User: What surface does this minibinder cover on its target, a bacterial DUF1905 domain-containing protein?

Target: MVFTFTAPLWLWNGKGAWHFVTLPQDESSIIRMAVPRRGWGSVRVKARVGEAVWSTSIFPDSKAGAYLLPVKAEIRNAEGLAVGEPVTVTLSLDL

Starting binder: SLEEAEKILESDGEDMIDVYKQLLEYHKEAGDPKKAMKEHLKFVSFMARNHFEQKAKETKSEKVKALIEKQRDKTLKRFAEILAAQ

Predicted starting complex, target first:
Amino acid sequence: MVFTFTAPLWLWNGKGAWHFVTLPQDESSIIRMAVPRRGWGSVRVKARVGEAVWSTSIFPDSKAGAYLLPVKAEIRNAEGLAVGEPVTVTLSLDL
Amino acid sequence: SLEEAEKILESDGEDMIDVYKQLLEYHKEAGDPKKAMKEHLKFVSFMARNHFEQKAKETKSEKVKALIEKQRDKTLKRFAEILAAQ
């Protein structure tokens, strides 16, 4: 199962290292319906931004009704990502 | 049943704990390790509290709410223990 979407990079709590992209509502709903919920509902993914590929997890944000994708410093630096910038992400859930 | 509810809540906590361990490795490259460790705890505690608060709103059972609060506190304590062991 593969998704491609564009969403802004944002910084949790204004300071620190936690950078996220929020999955759009439609993609979040499809994942929630298609993936059997176990535990909290985190989902392991392979993510791609530009040429960078990495394995991580997406997390449910109950208040947003959506999943959050963490974007680590290595990826942000390699792809020149800045807070507020729209980021095009491809997620694969077969992993 | 209350036993089933407890198993579900424990599974929620275990999933969050596994994610926290993953995120600690995720931030090895932070420029200020002490600041990064404080942000790790703040973020996962925020997410865990939000999750369990939402679950508490979804039930009218006081017994289930008590189990939710117990698992929340256990999960938060576990986060702090994991960070302290770093």

Expert: It covers an aromatic patch of strands and loops. The binder's first helix runs from the target's Gly39 to Ser42 loop, across Phe59 and Pro70, to Lys72. Its second helix lies against target Trp12, Trp18, Phe20 and Trp40. Every structure and outcome here is predicted, and none is measured. Each variant is built on and compared with the best design so far, called the template.

User: What happens with binder Glu29 to Tyr?

Expert: Glu29, in the first helix, sits near the like-charged target Glu74. The variant ranks worse. It has no reliable pose, so the contacts cannot explain why removing an apparent repulsion fails to help.

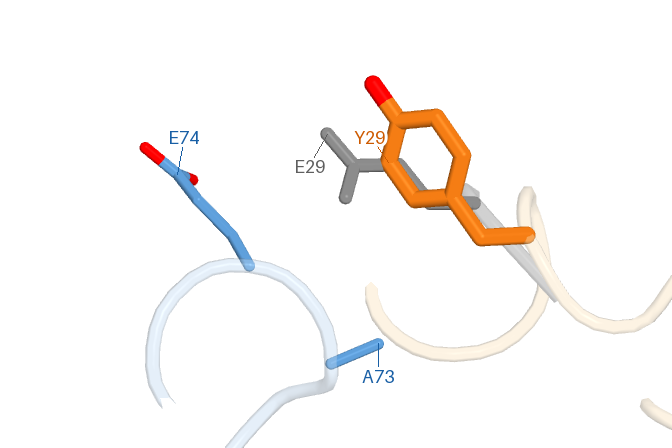
Glu29 to Tyr is overlaid on the template's pose near target Ala73 and Glu74, with the old side chain gray, the new orange and target residues blue. Each close-up shows one of several predicted models, with close polar atoms joined by dashes; the discussion ignores those that don't recur across predictions.

User: And Leu23 to Lys?

Expert: Leu23 rests against target Trp18, Phe59 and Pro70. The calculation strongly disfavors the edit and finds no dependable placement. Burying a charge among these nonpolar rings is probably costly.

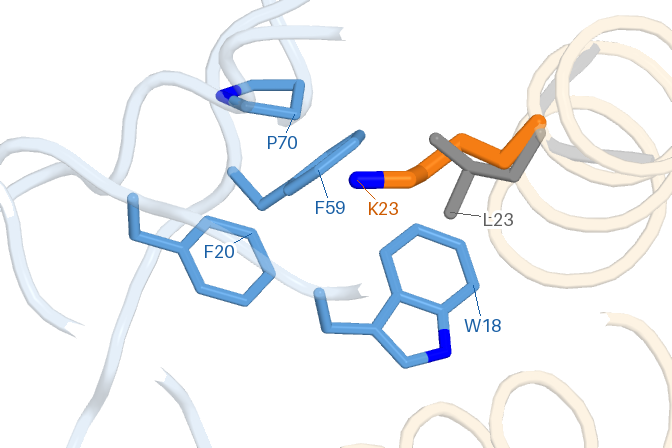
Leu23 to Lys is overlaid on the template's pose among target Trp18, Phe20, Phe59 and Pro70.

User: What about Val19 to Arg with His51 to Ser?

Expert: Both touch target Trp40, from different helices, and Val19 also meets target Phe59. The pair is predicted to be very harmful, leaving the pose uncertain. Arginine may be too long and polar for this site, though either edit could contribute.

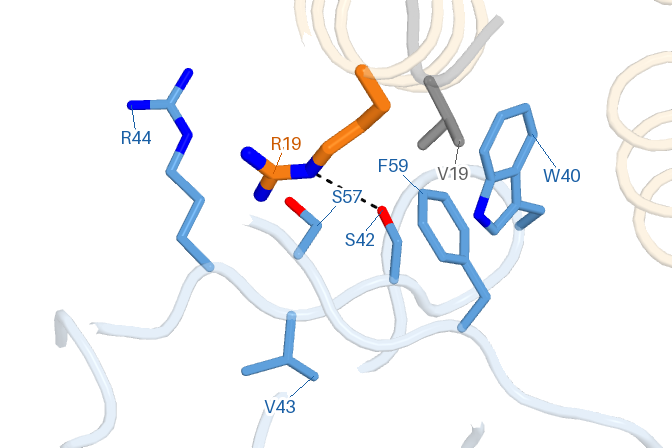
Val19 to Arg is shown near target Trp40, Arg44 and Phe59.

User: How do Ile8 to Glu and Gln22 to Glu fare?

Expert: In the first helix, Ile8 has no stable target contact, while Gln22 hydrogen-bonds to target Ser57. This variant ranks better, and both edits enter the template. Glu22 forms a salt bridge with target Arg44 and hydrogen bonds with Thr56 and Ser57, including the latter's backbone. Glu8 makes no lasting contact here, so Glu22 is the likelier contributor, although its effect is not isolated.

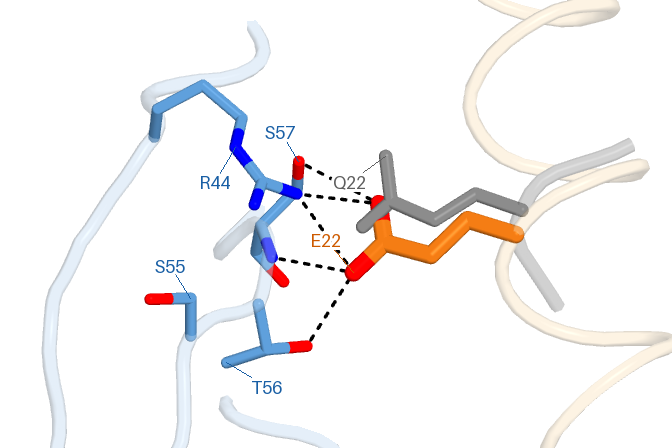
Gln22 to Glu is shown with target Arg44, Thr56 and Ser57.

User: What about Asp15 to Gly with Tyr26 to Asp?

Expert: Asp15 hydrogen-bonds to the backbone of target Trp40, Gly41 and Ser42. Tyr26 bonds to target Thr56 and lies against Pro70 and Lys72. The edits are predicted to diminish binding sharply, and no clear pose emerges. Glycine lacks a side chain to hold the loop and aspartate lacks tyrosine's broad ring, so both may matter.

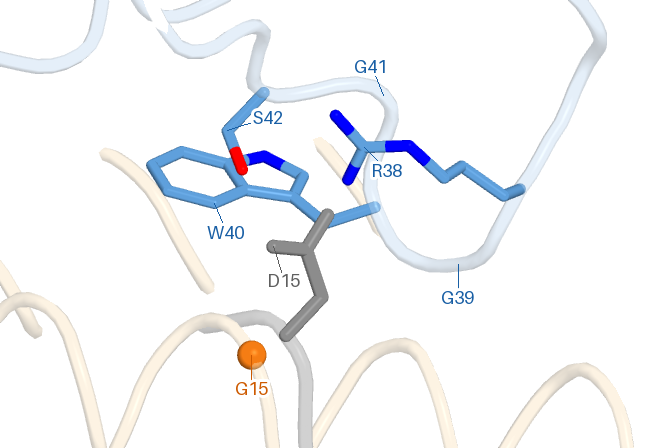
Asp15 to Gly is shown beside the target loop from Arg38 to Ser42.

User: And Glu8 to Tyr with Glu22 to Asp?

Expert: Glu8 has no regular partner, whereas Glu22 engages target Arg44, Thr56 and Ser57. The result ranks far worse. Neither new residue holds a contact. Binder Asp12 and Leu23 lose their packing against target Trp40 and Pro70, respectively, although binder Asn50 reaches target Lys63. Aspartate keeps the charge but is probably too short.

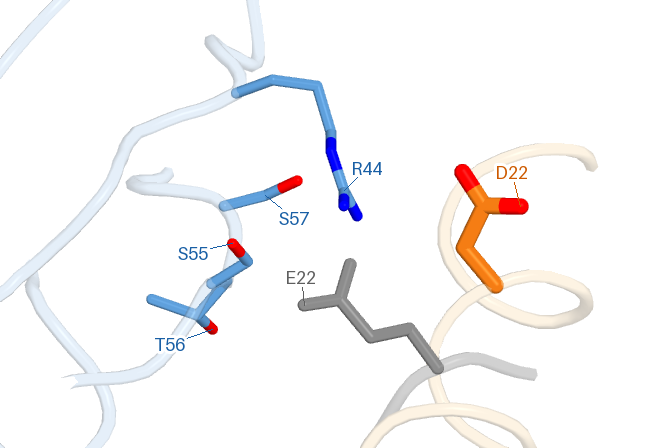
Glu22 to Asp is shown facing target Arg44, Thr56 and Ser57.

User: What do Asp12 to Asn and Glu22 to Arg do?

Expert: Asp12 pairs with target Arg37 and touches Gly39 and Trp40, while Glu22 pairs with target Arg44. This combination is heavily disfavored by the calculation. There is no trustworthy pose, but removing the acid from both salt bridges is a plausible cause.

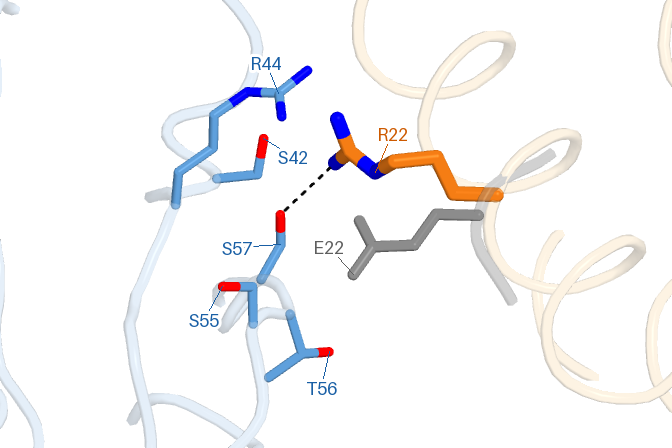
Glu22 to Arg is shown near target Ser42, Arg44 and Ser57.

User: How about Asp12 to Leu with Glu39 to Lys?

Expert: Asp12 bridges to target Arg37, and Glu39, in the second helix, only grazes the target around Trp12 and Trp18. The pair is predicted to be harmful. Leu12 keeps the packing against target Gly39 and Trp40 without the bridge, and Lys39 meets target Trp18. The pose shifts, adding some packing elsewhere but breaking binder Asp15's bonds to the backbone of target Gly41 and Ser42. That looser grip may explain the drop.

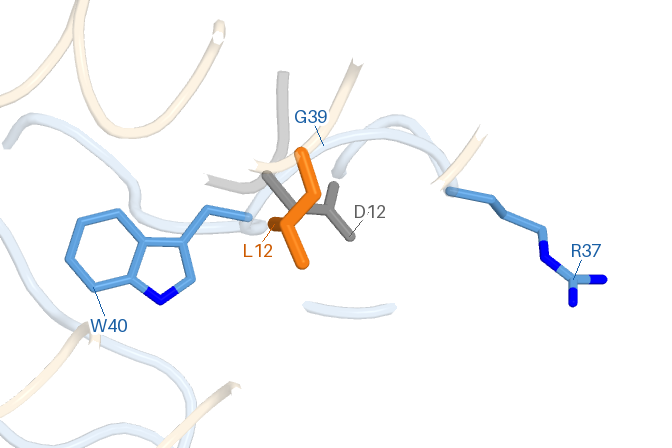
Asp12 to Leu is shown with target Arg37, Gly39 and Trp40.

User: What does Glu22 to Arg do alone?

Expert: Glu22 links target Arg44, Thr56 and Ser57. The variant ranks far worse and has no reliable pose. This edit is therefore enough for a large loss without Asn12, probably because it sets a positive charge against target Arg44.

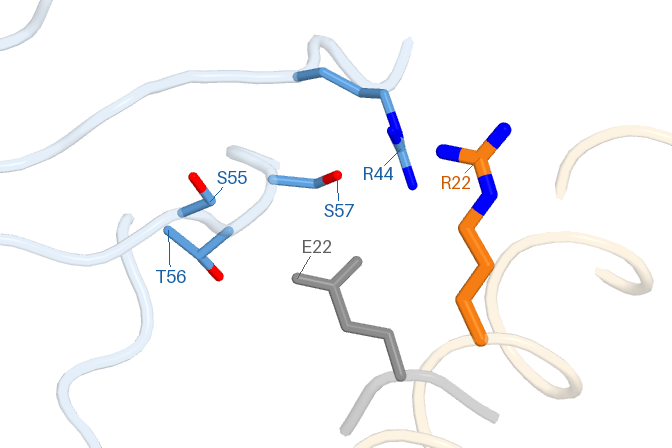
Glu22 to Arg is shown beside target Arg44, Thr56 and Ser57.

User: And Asp12 to Leu with Phe43 to Met?

Expert: Asp12 sits against the target loop at Arg37, Gly39 and Trp40. Phe43, in the second helix, nestles among target Trp12, Trp18, Phe20 and Phe59. The calculation disfavors the pair. Met43 misses Phe59, Leu12 lacks the salt bridge, and binder Asp15 again loses backbone bonds. The repeat suggests that Leu12 disturbs the hold on the loop, but Met43 may share the blame.

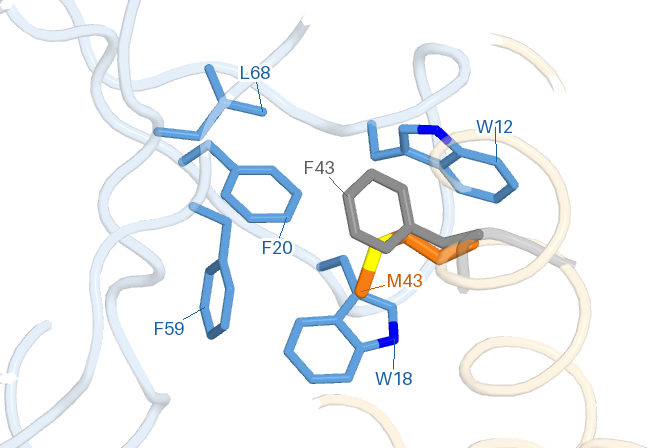
Phe43 to Met is shown among target Trp12, Trp18, Phe20 and Phe59.

User: What about Val19 to Ile with Glu22 to Gly?

Expert: Val19 touches target Trp40 and Phe59, and Glu22 holds the polar site around target Arg44. Predicted binding is greatly diminished, with no settled pose. Glycine removes the acid and tends to weaken helices, making it the likelier cause, although crowding by isoleucine cannot be excluded.

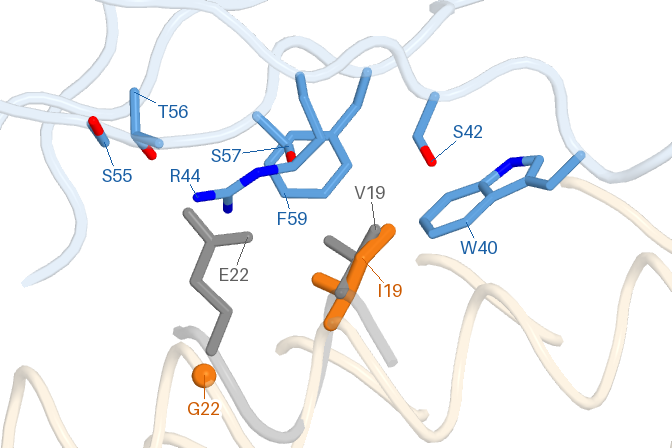
Val19 to Ile and Glu22 to Gly are shown with target Trp40, Arg44, Ser57 and Phe59.

User: How do Ala30 to Glu and His40 to Leu fare?

Expert: Ala30, in the loop after the first helix, has no stable contact. His40, in the second helix, leans on target Trp18. The pair is predicted to boost binding greatly and becomes part of the template. Glu30 touches target Ala17 and forms a salt bridge with Arg76. Leu40 stays against target Trp18, which gains a hydrogen bond to the backbone of binder Ala36. Either the charge pair or a more hydrophobic partner for the tryptophan could be responsible.

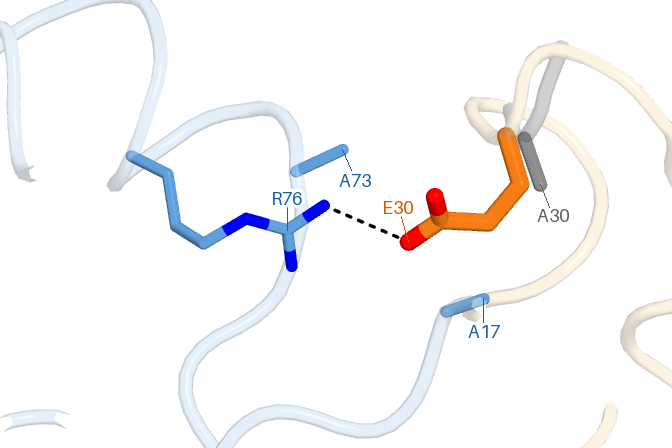
Ala30 to Glu is shown near target Ala17, Ala73 and Arg76.

User: What about Asp12 to Val with His51 to Asn?

Expert: Both touch target Trp40, and Asp12 also bonds to its backbone. The edits are predicted to be harmless but bring no clear gain, so the template stays. Val12 and Asn51 keep the packing, suggesting that neither the acid nor the histidine ring is essential here.

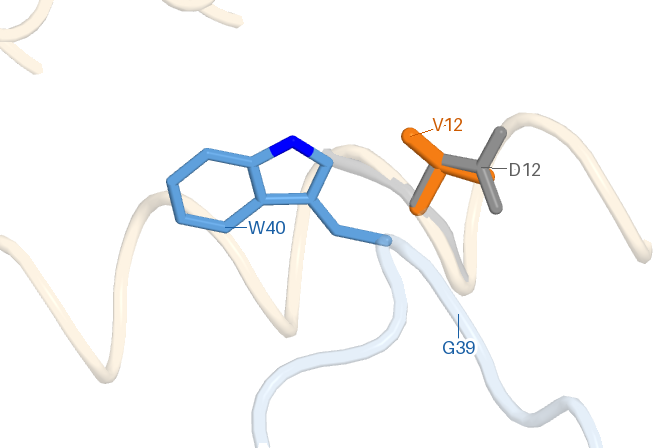
Asp12 to Val is shown against target Gly39 and Trp40.

User: And Lys42 to Glu?

Expert: Lys42, in the second helix, lies along target Trp12. The variant ranks about the same and is not kept. Glu42 still touches that ring, so the contact probably depends on the carbon chain more than the charge. Elsewhere, binder Tyr26 loses contacts while binder His27 picks up target Lys72.

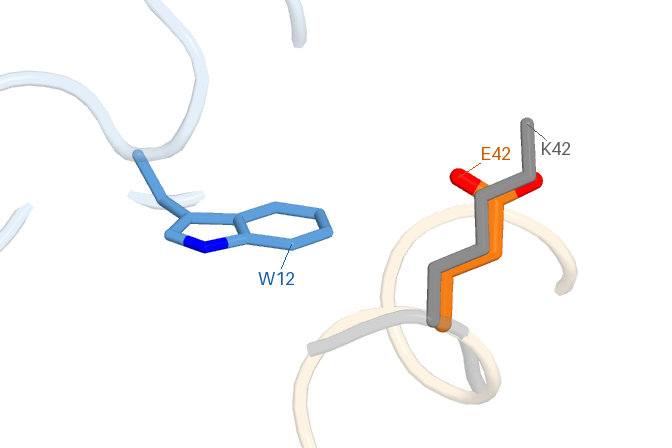
Lys42 to Glu is shown beside target Trp12.

User: What happens on changing Glu30 to Ala?

Expert: Glu30 contacts target Ala17 and Arg76. The reversal is predicted to be neutral, and the template keeps Glu30. Ala30 only brushes Ala17, while binder Asp15 and Asp18 gain salt bridges to target Arg38. Because this variant retains Leu40, the earlier gain appears to come mainly from His40 to Leu.

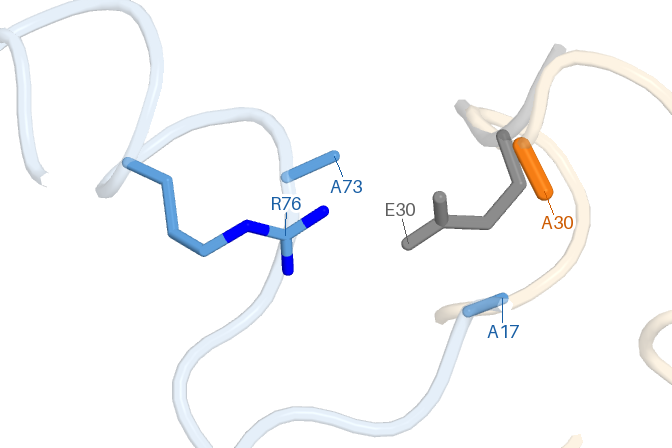
Glu30 to Ala is shown with target Ala17, Ala73 and Arg76.

User: How about Glu29 to Arg with Leu40 to Phe?

Expert: Glu29 touches target Glu74 and bonds to its backbone despite their like charges, and Leu40 rests on target Trp18. The calculation strongly disfavors this variant. Arg29 finds no lasting partner. Phe40 still meets Trp18, but binder Phe43 loses target Leu68. The larger ring may disturb nearby packing, though the two effects cannot be separated.

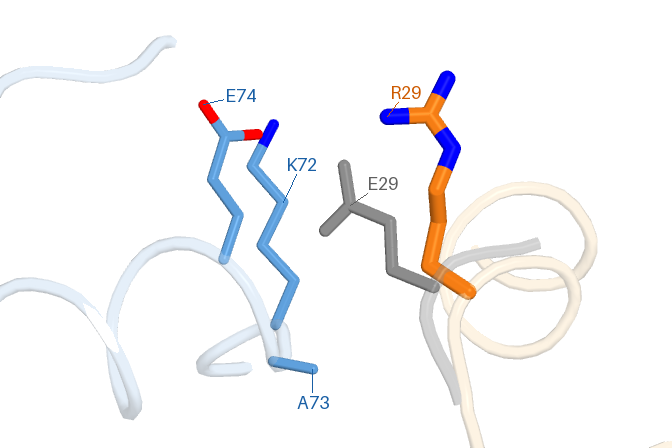
Glu29 to Arg is shown near target Lys72, Ala73 and Glu74.

User: And Lys42 to Phe with Phe46 to Ala?

Expert: Lys42 lies on target Trp12, which Phe46 only skims. The ranking is essentially unchanged, and the template stands. Phe42 keeps the contact and Ala46 makes none, suggesting that this edge of the interface is tolerant.

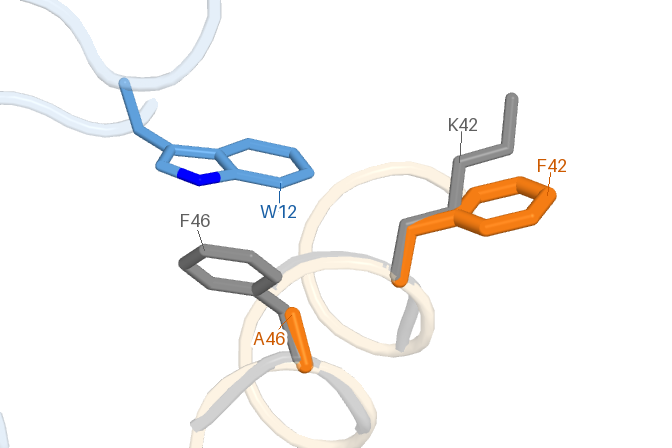
Lys42 to Phe and Phe46 to Ala are shown beside target Trp12.

User: What does His27 to Ala do?

Expert: His27, in the first helix, makes only glancing contact with target Trp18. The edit is predicted to be helpful and joins the template. Ala27 settles against Trp18, although binder Glu29 loses its bond to the backbone of target Glu74. A methyl group may fit beside the tryptophan better than a bulky polar ring.

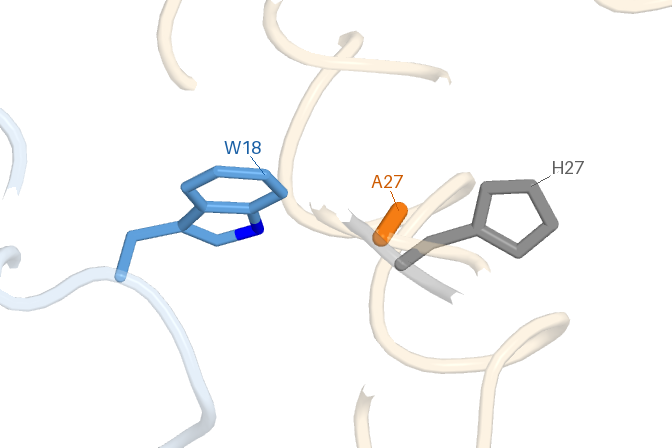
His27 to Ala is shown next to target Trp18.

User: What about Phe43 to Gln?

Expert: Phe43 now contacts target Trp12, Phe20, Phe59 and Leu68. This variant ranks worse. Gln43 keeps only Trp12 and Phe20, and binder Asn50 loses target Lys63. A polar amide probably fills this hydrophobic hollow less well than a ring.

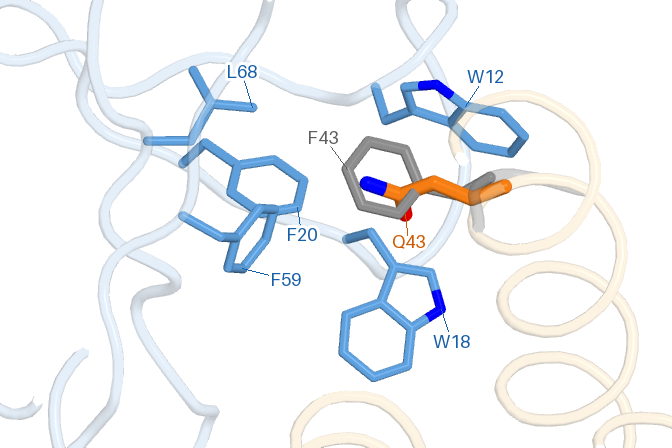
Phe43 to Gln is shown among target Trp12, Phe20, Phe59 and Leu68.

User: Which design is best overall?

Expert: It is the template carrying Ile8 to Glu, Gln22 to Glu, His27 to Ala, Ala30 to Glu and His40 to Leu. It ranks far better than the start, and its interface is confidently predicted. In this model, binder Glu8 also forms a salt bridge with target Arg37.

Final binder: SLEEAEKELESDGEDMIDVYKELLEYAKEEGDPKKAMKELLKFVSFMARNHFEQKAKETKSEKVKALIEKQRDKTLKRFAEILAAQ

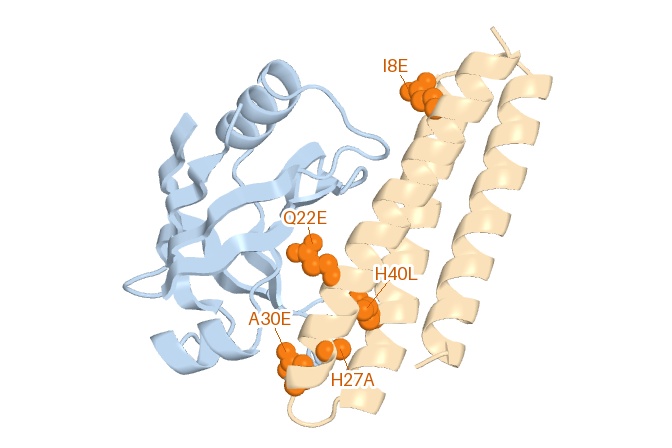
The final complex shows the target in pale blue and the binder in pale orange, with side chains that differ from the start as orange spheres.

User: What does this target want from a binder?

Expert: The predictions favor a nonpolar core fitted to the target's aromatic patch. On the binder, that means Leu23, a small Ala27 and Leu40 around target Trp18, with the ring of Phe43 reaching target Phe20, Phe59 and Leu68. Binder Val19 and Tyr26 extend the packing, though they change only in paired edits.

They also favor acids at the polar anchors: binder Glu22, long enough to reach target Arg44, Thr56 and Ser57, and probably binder Asp15, which holds the backbone of the target's Trp40 loop. Binder positions 30, 42 and 46 appear permissive, and Val12 with Asn51 is tolerated.

The calculation disfavors lysine at binder position 23, glutamine at 43, arginine at 22 and tyrosine at 29. Paired edits also argue, less directly, against shortening Glu22, stripping Asp15 or Tyr26, and placing leucine at 12, arginine at 19 or 29, or phenylalanine at 40.